The surface this binder covers on its target, a peptidase M14 domain-containing protein from the FCB group, centres on a β-strand with backbone groups available for pairing. Aromatic and aliphatic side chains form patches on either side of it, bordered by polar and charged residues. The 71-residue minibinder lays its own strand alongside and sets a helix over each patch.

Target sequence: MRDFSQLVDRYEALLRTVYTGAVVGNVEGYPFYHLSLSGDSAAPQRWLLSAGMHGDEPAGHLALLEFLETDAQSLQGRVDLNILPCINPWGYIHDRRENAQAIDINRAFEDKDLAEVRLCKTGLETQHFDLFLEFHEDWEFD

Starting binder: MKLIVNAFPNPSLSAESAERTAEALEQFAEIMKERYGVELRIITPESPEEAGEGASALRRFALLQARRRQQ

Predicted starting complex, target first:
């Protein structure tokens, strides 16, 4: 099992820098984070970045965090970032594609009864985004 | 395993907004290539109806947001 507190520590560290954000609820007792980085532009592009729809793709979670910790500020002249850094915390912890209810969130994203779906959309459904980015892993056997 | 970053531009952008998005995305793509060795995949959604049930949930979310903004 992975240690979710290691991700939480890094989210909280970002929140002590130029990032803003909040815990918008809990999934299976784990905090669900939204993060933001405001740009310096008078008319910025608005981007939504995400990772962790499937918990068995940990490289996506980690790459997004590294980008936020190192390179994302170079985009502040152009872009406001909104970030969903871990959509499926239970899946991350248990190395599972699905959530704790054995549901593939990717196929159930219209289901407001799922905590992961509701929390992803909290405060974002009425906002405009110019670009959506998804960090994940692709399996290749060749 | 391979790290992948999928990019889903909003299909309802004005020509000016689309140009600005492409410029920023080029900068992002260079960062991904130089730091992580990752090629960015740009996925142009055709429409919510054509995306089907097998599409990424974020792609469907993007298409539905775009349709709401057009209305």
């Amino acid at each position: 099992m992975r240690d979710f507190s290691q991700l939480v520590d890094r989210y909280e560290a970002l929140l002590r820098t130029v990032y803003t954000g909040a815990v918008v609820g809990n999934v299976e007792g784990y905090p669900f984070y939204h993060l933001s980085l405001s740009g310096d532009s008078a008319a910025p592009q608005r981007w939504l970045l995400s990772a962790g729809m499937h918990g068995d793709e940990p490289a996506g979670h980690l790459a997004l965090l590294e980008f936020l910790e190192t390179d994302a500020q170079s985009l502040q002249g152009r872009v406001d970032l909104n970030i969903l850094p871990c959509i499926n915390p239970w899946g991350y912890i248990h190395d599972r594609r699905e959530n704790a209810q054995a549901i593939d969130i990717n196929r159930a994203f219209e289901d407001k009864d799922l905590a992961e779906v509701r929390l992803c959309k909290t405060g974002l459904e009425t906002q405009h985004f110019d670009l959506f980015l998804e960090f994940h892993e692709d399996w290749e056997f060749d | 395993m391979k790290l992948i970053v999928n990019a889903f531009p909003n299909p309802s952008l004005s020509a000016e907004s689309a140009e600005r998005t492409a410029e920023a995305l080029e900068q992002f793509a260079e960062i991904m290539k130089e730091r992580y060795g990752v090629e960015l995949r740009i996925i142009t959604p055709e429409s919510p109806e054509e995306a089907g049930e097998g599409a990424s949930a974020l792609r469907r979310f993007a298409l539905l947001q775009a349709r709401r903004r057009q209305q």

All structures and outcomes here are computed predictions, untested by experiment. Each mutant is built on the current lead, initially the starting binder, and compared with it.

A24L+S56V leaves predicted affinity about the same. In the binder's first helix, Leu24 keeps alanine's contacts with target Trp47 and Arg78 and also reaches Gln45 and Val79, but binder Glu23 loses its salt bridge to that arginine. Binder Val56 trades serine's hydrogen bond to target Glu134 for a backbone bond to Asn106. Gains and losses may cancel.

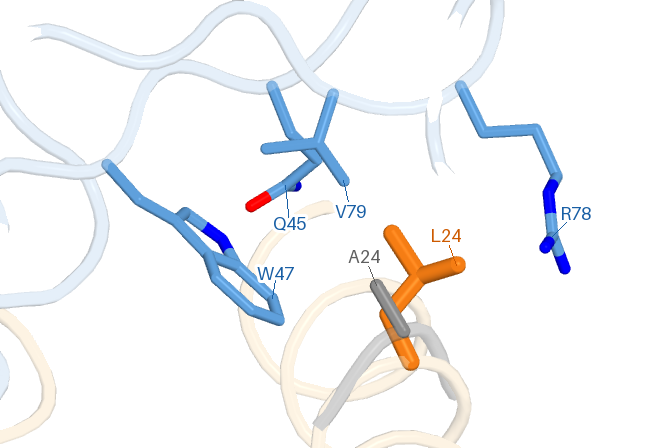
A24L is shown with the old side chain in gray, the new one in orange, and target Gln45, Trp47, Arg78 and Val79 in blue. In every panel, a dashed line is a polar contact in that particular model; a bond that most other predictions lack is treated as absent in the text.

M1Y+Y36K is expected to bind much as the current lead does. At the binder's N-terminus, Tyr1 stays against target Glu137 and exchanges Trp139 for Ala59. Binder Lys36 gives up tyrosine's contacts with target Glu66 and Phe67, which suggests that this ring is dispensable.

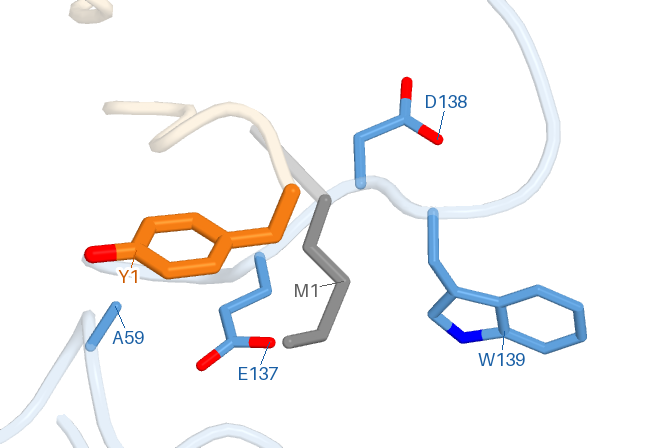
M1Y appears beside target Ala59, Glu137, Asp138 and Trp139.

With R35F+L58V, predicted affinity holds steady. Binder Phe35, being uncharged, loses arginine's salt bridge to target Asp71 and only grazes that residue. In the binder's second helix, Val58 retains leucine's contact with target Glu134 and adds Phe132, possibly offsetting the loss.

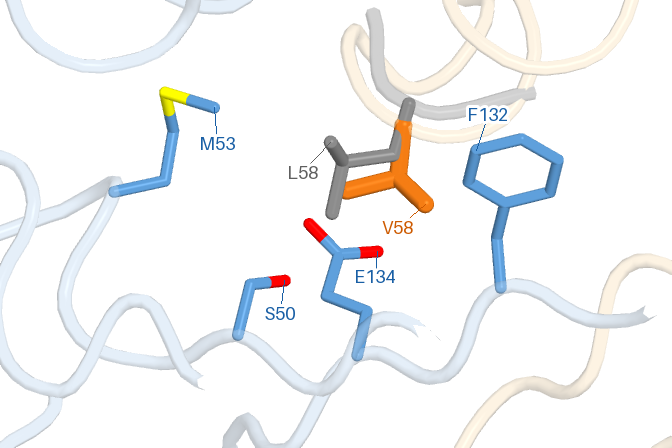
L58V is drawn with target Ser50, Met53, Phe132 and Glu134.

S56K+L64E makes little difference to predicted affinity. The binder loses the hydrogen bond from Ser56 to target Glu134 and the glancing contact from Leu64 to target Glu110, and neither charged replacement finds a lasting partner. New backbone bonding between binder Gly54 and target Asn106 may compensate.

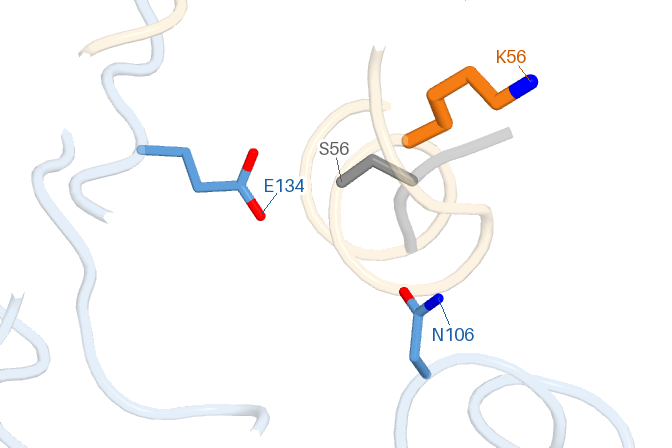
S56K is shown near target Asn106 and Glu134.

L3I+R41A is expected to be neither a stronger nor a weaker binder. Binder Ile3 touches target Ala59 as well as leucine's partner Ala63, while shortening binder Arg41 removes only a marginal contact with target His136. Exchanging one aliphatic group for another against these alanines changes the chemistry very little.

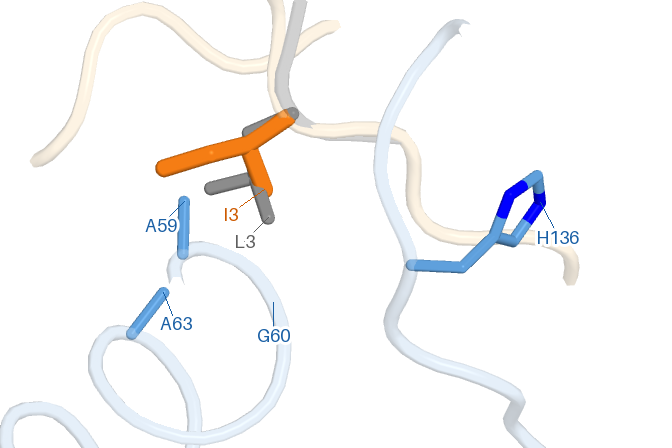
L3I appears with target Ala59, Gly60, Ala63 and His136.

For Q27F+L58I, predicted affinity is essentially unchanged. Binder Phe27 rests against target Ser74 and Leu75 but cannot reproduce glutamine's hydrogen bonds to the Ser74 backbone and Arg78. Binder Ile58 shifts from target Glu134 to Ser50, Met53 and Phe132. Nonpolar contact seems to replace polar bonding without net benefit.

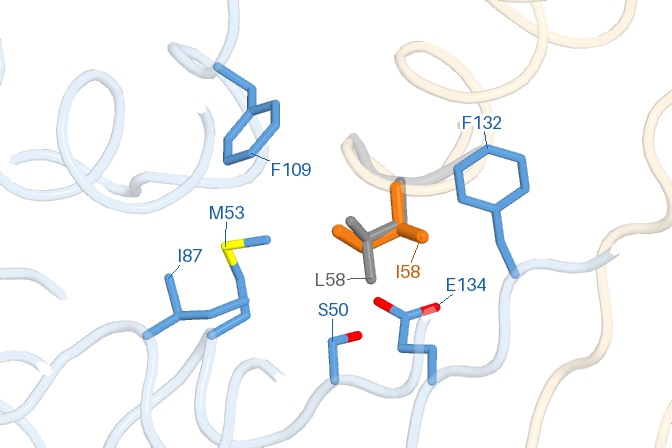
L58I is drawn among target Ser50, Met53, Ile87, Phe109, Phe132 and Glu134.

L3F+Y36Q roughly matches the current lead in predicted affinity. Binder Phe3 adds target Ala59 to the existing Ala63 contact, just as the smaller isoleucine does. Binder Gln36 lets go of target Glu66 and Phe67, further evidence that the tyrosine contributes little.

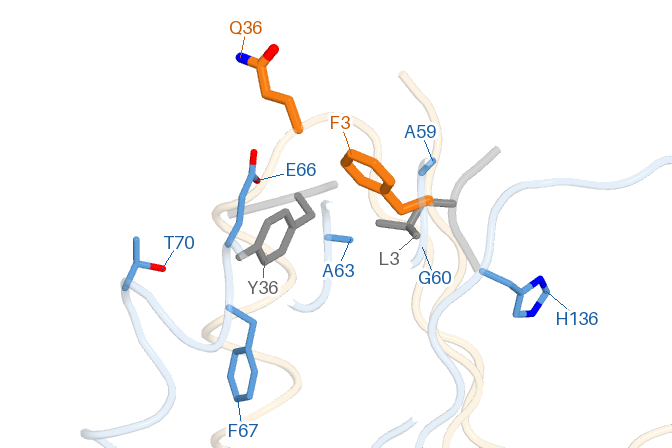
L3F and Y36Q are shown with target Ala59, Ala63, Glu66, Phe67 and Thr70.

N6K+A7G+A57G brings no appreciable change in predicted affinity. In the binder's pairing strand, Lys6 lies against target His136 where asparagine makes a hydrogen bond, but the backbone bond to target Glu134 persists. Binder Gly7, like alanine, only skims the target strand. Binder Gly57 loses its packing against target Asn106 and Phe109 yet keeps its backbone bond to Asn106. Preserved main-chain bonding may explain the tolerance.

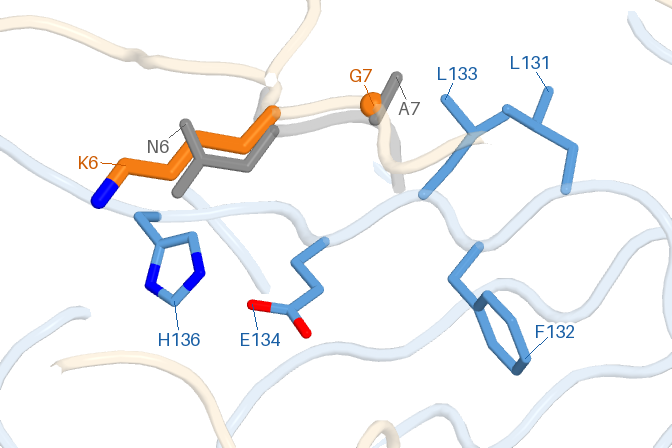
N6K and A7G appear alongside target Leu131, Phe132, Leu133, Glu134 and His136.

K2Y+M32S+R69M is expected to be a weaker binder. Binder Tyr2 preserves the backbone bond to target Asp138, whereas Met69 drops arginine's contact with target His128. Small, polar Ser32 in the binder no longer reaches target Phe67 and Phe135, rings that suit methionine's flexible nonpolar chain. This is the likeliest cause, since the His128 contact also disappears in neutral mutants, but no replacement is isolated.

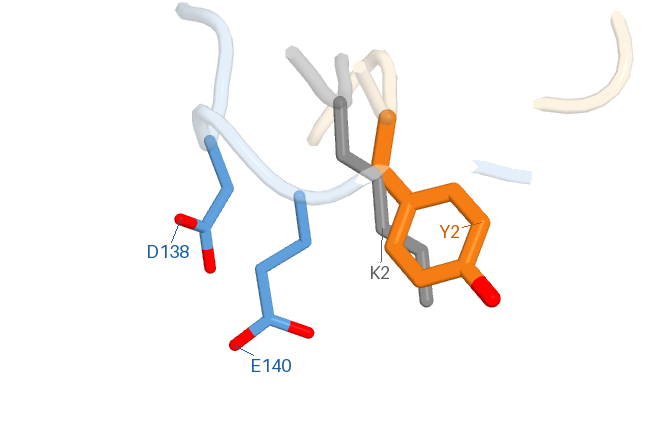
K2Y is shown beside target Asp138 and Glu140.

Predicted affinity stays level with I4A+A7S. Binder Ala4 keeps isoleucine's backbone bond and contact with target His136 but no longer reaches Asp138. Binder Ser7 brushes target Leu131, Phe132 and Leu133 as lightly as alanine does. Again, strand pairing survives a change of side chains.

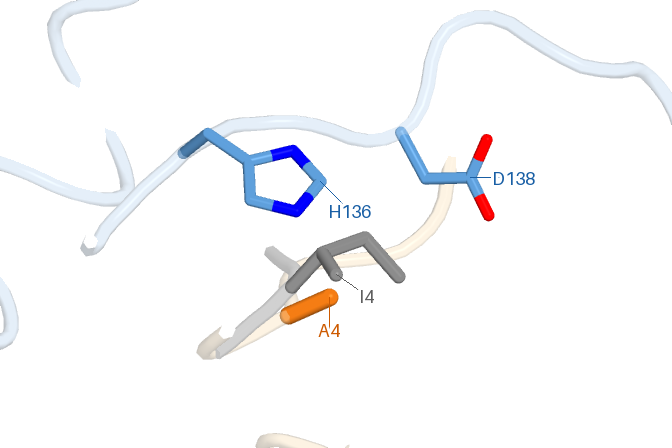
I4A is drawn with target His136 and Asp138.

R20H+S56G+A62E is expected to bind about as well as the current lead. Binder His20 takes over arginine's place against target Gln45. Binder Gly56 forfeits the hydrogen bond to target Glu134, and Glu62 abandons alanine's contact with target Phe132, an unpromising partner for a carboxylate. New bonds from binder Glu53 and Arg60 to target Asn106 may balance these losses.

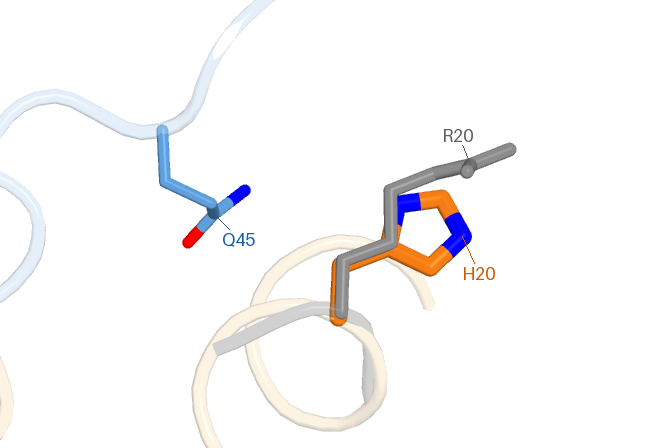
R20H appears next to target Gln45.

For I4P+L58M+F61W, predicted affinity is higher. Where binder Phe61 meets target Phe109 and Glu125, the larger Trp61 spans Leu48, Phe109, Lys121, Leu124 and Phe132, a largely hydrophobic site well suited to an indole. Binder Met58 keeps target Glu134 and joins the tryptophan against both phenylalanines. Binder Pro4 retains its backbone bond to target His136 and adds contact with Glu137. Fuller packing beneath the second helix is a plausible explanation, though the individual contributions cannot be separated. All three replacements carry forward in the current lead.

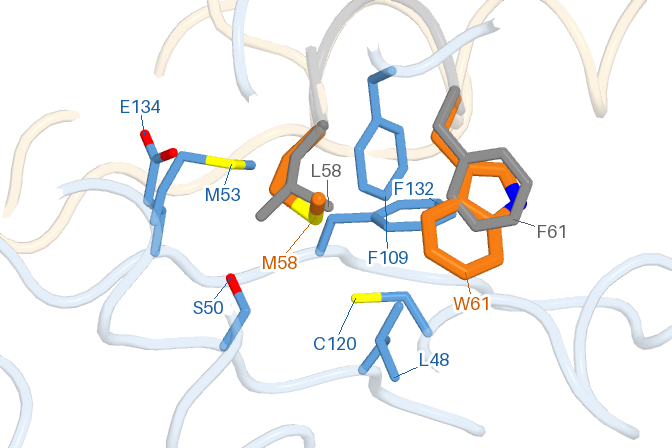
F61W and L58M are shown among target Leu48, Met53, Phe109, Cys120, Phe132 and Glu134.

N6K+M58Q+R60H lowers predicted affinity. Binder Gln58 stays near target Phe132 and Glu134 but loses Phe109, placing a polar amide in partly aromatic surroundings. Binder His60 touches target Phe109 and Lys121, sacrificing arginine's salt bridge to Glu110 and hydrogen bond to the Asn106 backbone. Binder Lys6 maintains strand pairing and is tolerated in an earlier mutant, so suspicion falls on the helix replacements.

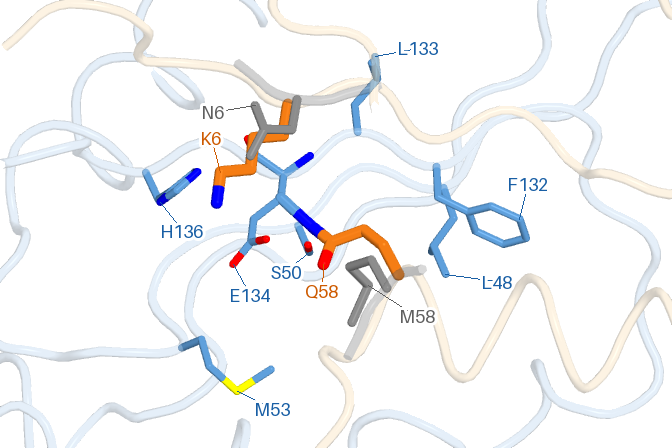
M58Q and N6K are drawn with target Leu48, Met53, Phe132, Glu134 and His136.

L3V+L13Q+R35K has no clear effect on predicted affinity. Binder Val3 keeps target Ala63 and adds Ala59, and binder Lys35 conserves the positive charge that pairs with target Asp71. In the loop after the binder's pairing strand, Gln13 keeps leucine's contact with target Asp130 and adds a hydrogen bond to its backbone, with no evident reward.

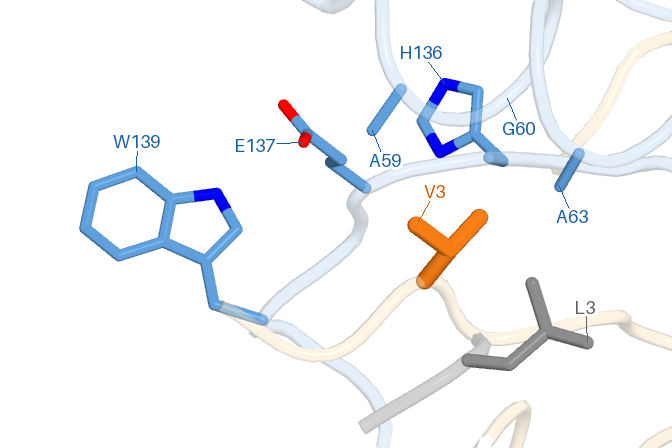
L3V appears with target Ala59, Gly60, Ala63 and His136.

A7I+F8L+A55P is expected to be a much weaker binder. In the binder's strand, Ile7 presses against target Leu131 and Leu133, which alanine scarcely meets, while binder Leu25 loses its own contact with that Leu131. Binder Leu8 retains phenylalanine's backbone bond to target Phe132 and its contacts with Phe132 and Glu134. Binder Pro55, which has no amide hydrogen, loses a backbone bond to target Asn106. The contacts alone hardly explain so large a drop. Crowding at position 7, loss of the aromatic ring or a constrained loop could each contribute.

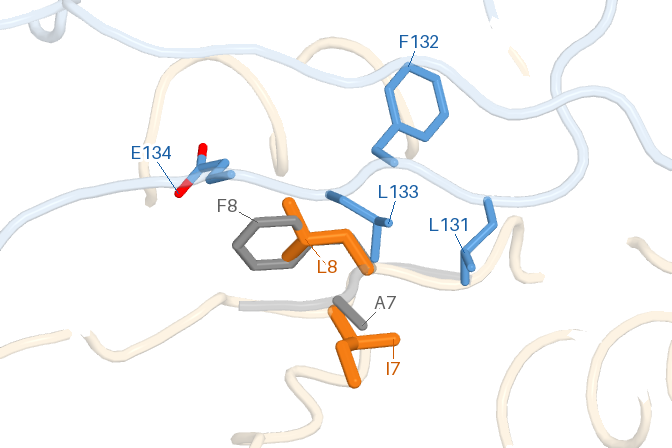
F8L and A7I are shown against target Leu131, Phe132, Leu133 and Glu134.

With M32K+R35H+Y36W, predicted affinity is far lower. Binder Lys32 still touches target Phe67, but brings a charge where methionine offers a nonpolar surface. Binder His35 replaces the salt bridge to target Asp71 with hydrogen bonds to Glu66 and Asp71, while binder Trp36 loses tyrosine's hold on those same residues. Other replacements at 35 and 36 are tolerated, so Lys32 is the leading suspect, although the three may act together.

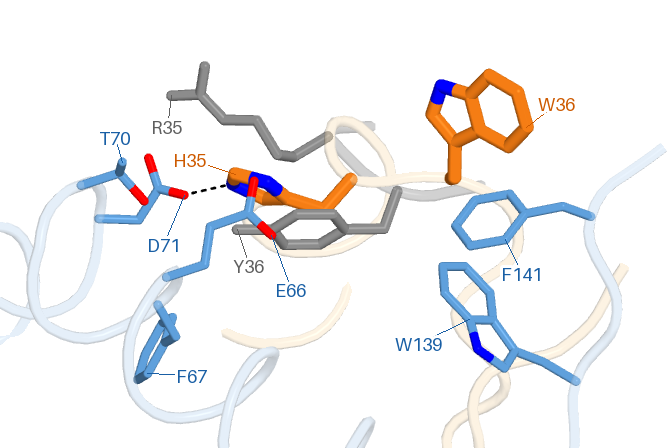
Y36W and R35H appear with target Glu66, Phe67, Thr70 and Asp71.

L13D+R69Q is expected to be a stronger binder. Near the end of the binder's second helix, Arg69 has no stable partner in the current lead, whereas Gln69 hydrogen-bonds to target His128. Binder Asp13 replaces leucine's packing against target Asp130 with a nearby like charge, normally unfavorable, so its contacts do not explain the gain. The new hydrogen bond may help, but neither replacement is tested alone. Both are kept.

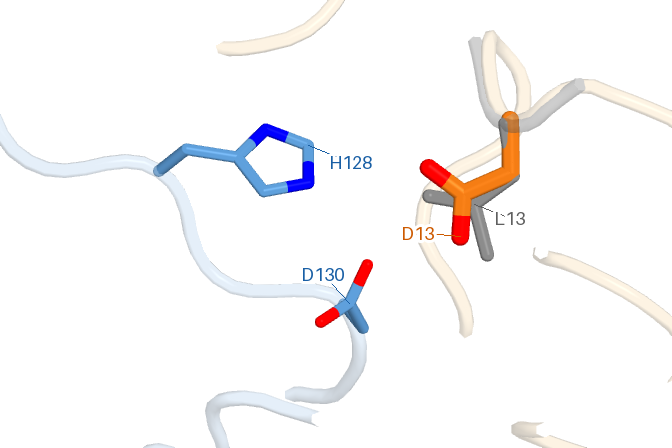
L13D is drawn with target His128 and Asp130.

The best design overall carries I4P+L13D+L58M+F61W+R69Q. Its predicted affinity is higher than that of the starting binder, and its interface is modelled with confidence.

Final sequence: MKLPVNAFPNPSDSAESAERTAEALEQFAEIMKERYGVELRIITPESPEEAGEGASAMRRWALLQARRQQQ

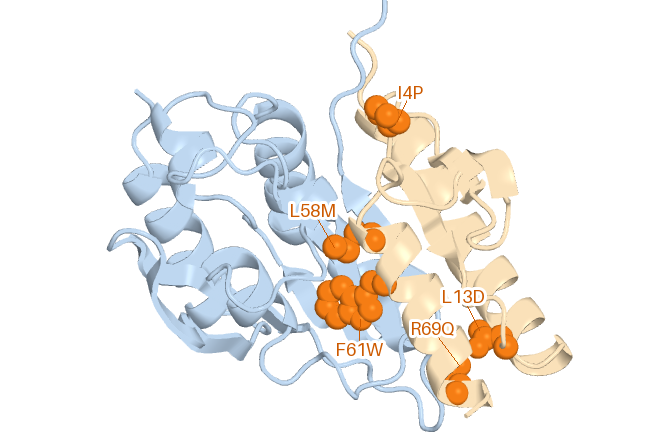
The final complex shows the target in pale blue and the binder in pale orange, with side chains that differ from the start as orange spheres.

The predictions favor a binder whose backbone at positions 2, 4, 6, 8 and 10 pairs with the target from Asp138 to Asp130. Side chains can vary at binder positions 4 and 6, and position 3 accepts several hydrophobic shapes. A small residue at 7, phenylalanine at 8 and no proline at 55 are the safer choices, because changing these together sharply lowers predicted affinity.

In the binder's first helix, Phe28, which is never varied, and Met32 cover the aromatic patch formed by target Trp47, Phe67 and Phe135. Position 32 appears to need a nonpolar chain, since both mutants with a polar or charged residue there fare worse. Positions 35 and 36 seem more forgiving.

In the second helix, the predictions favor methionine at 58 together with tryptophan at 61, filling the site around target Phe109 and Phe132. At the rim they favor polar partners, with binder Arg60 facing target Glu110 and binder Gln69 facing target His128. Making position 58 polar while removing that arginine is best avoided. Each of these preferences is inferred from replacements made in combination.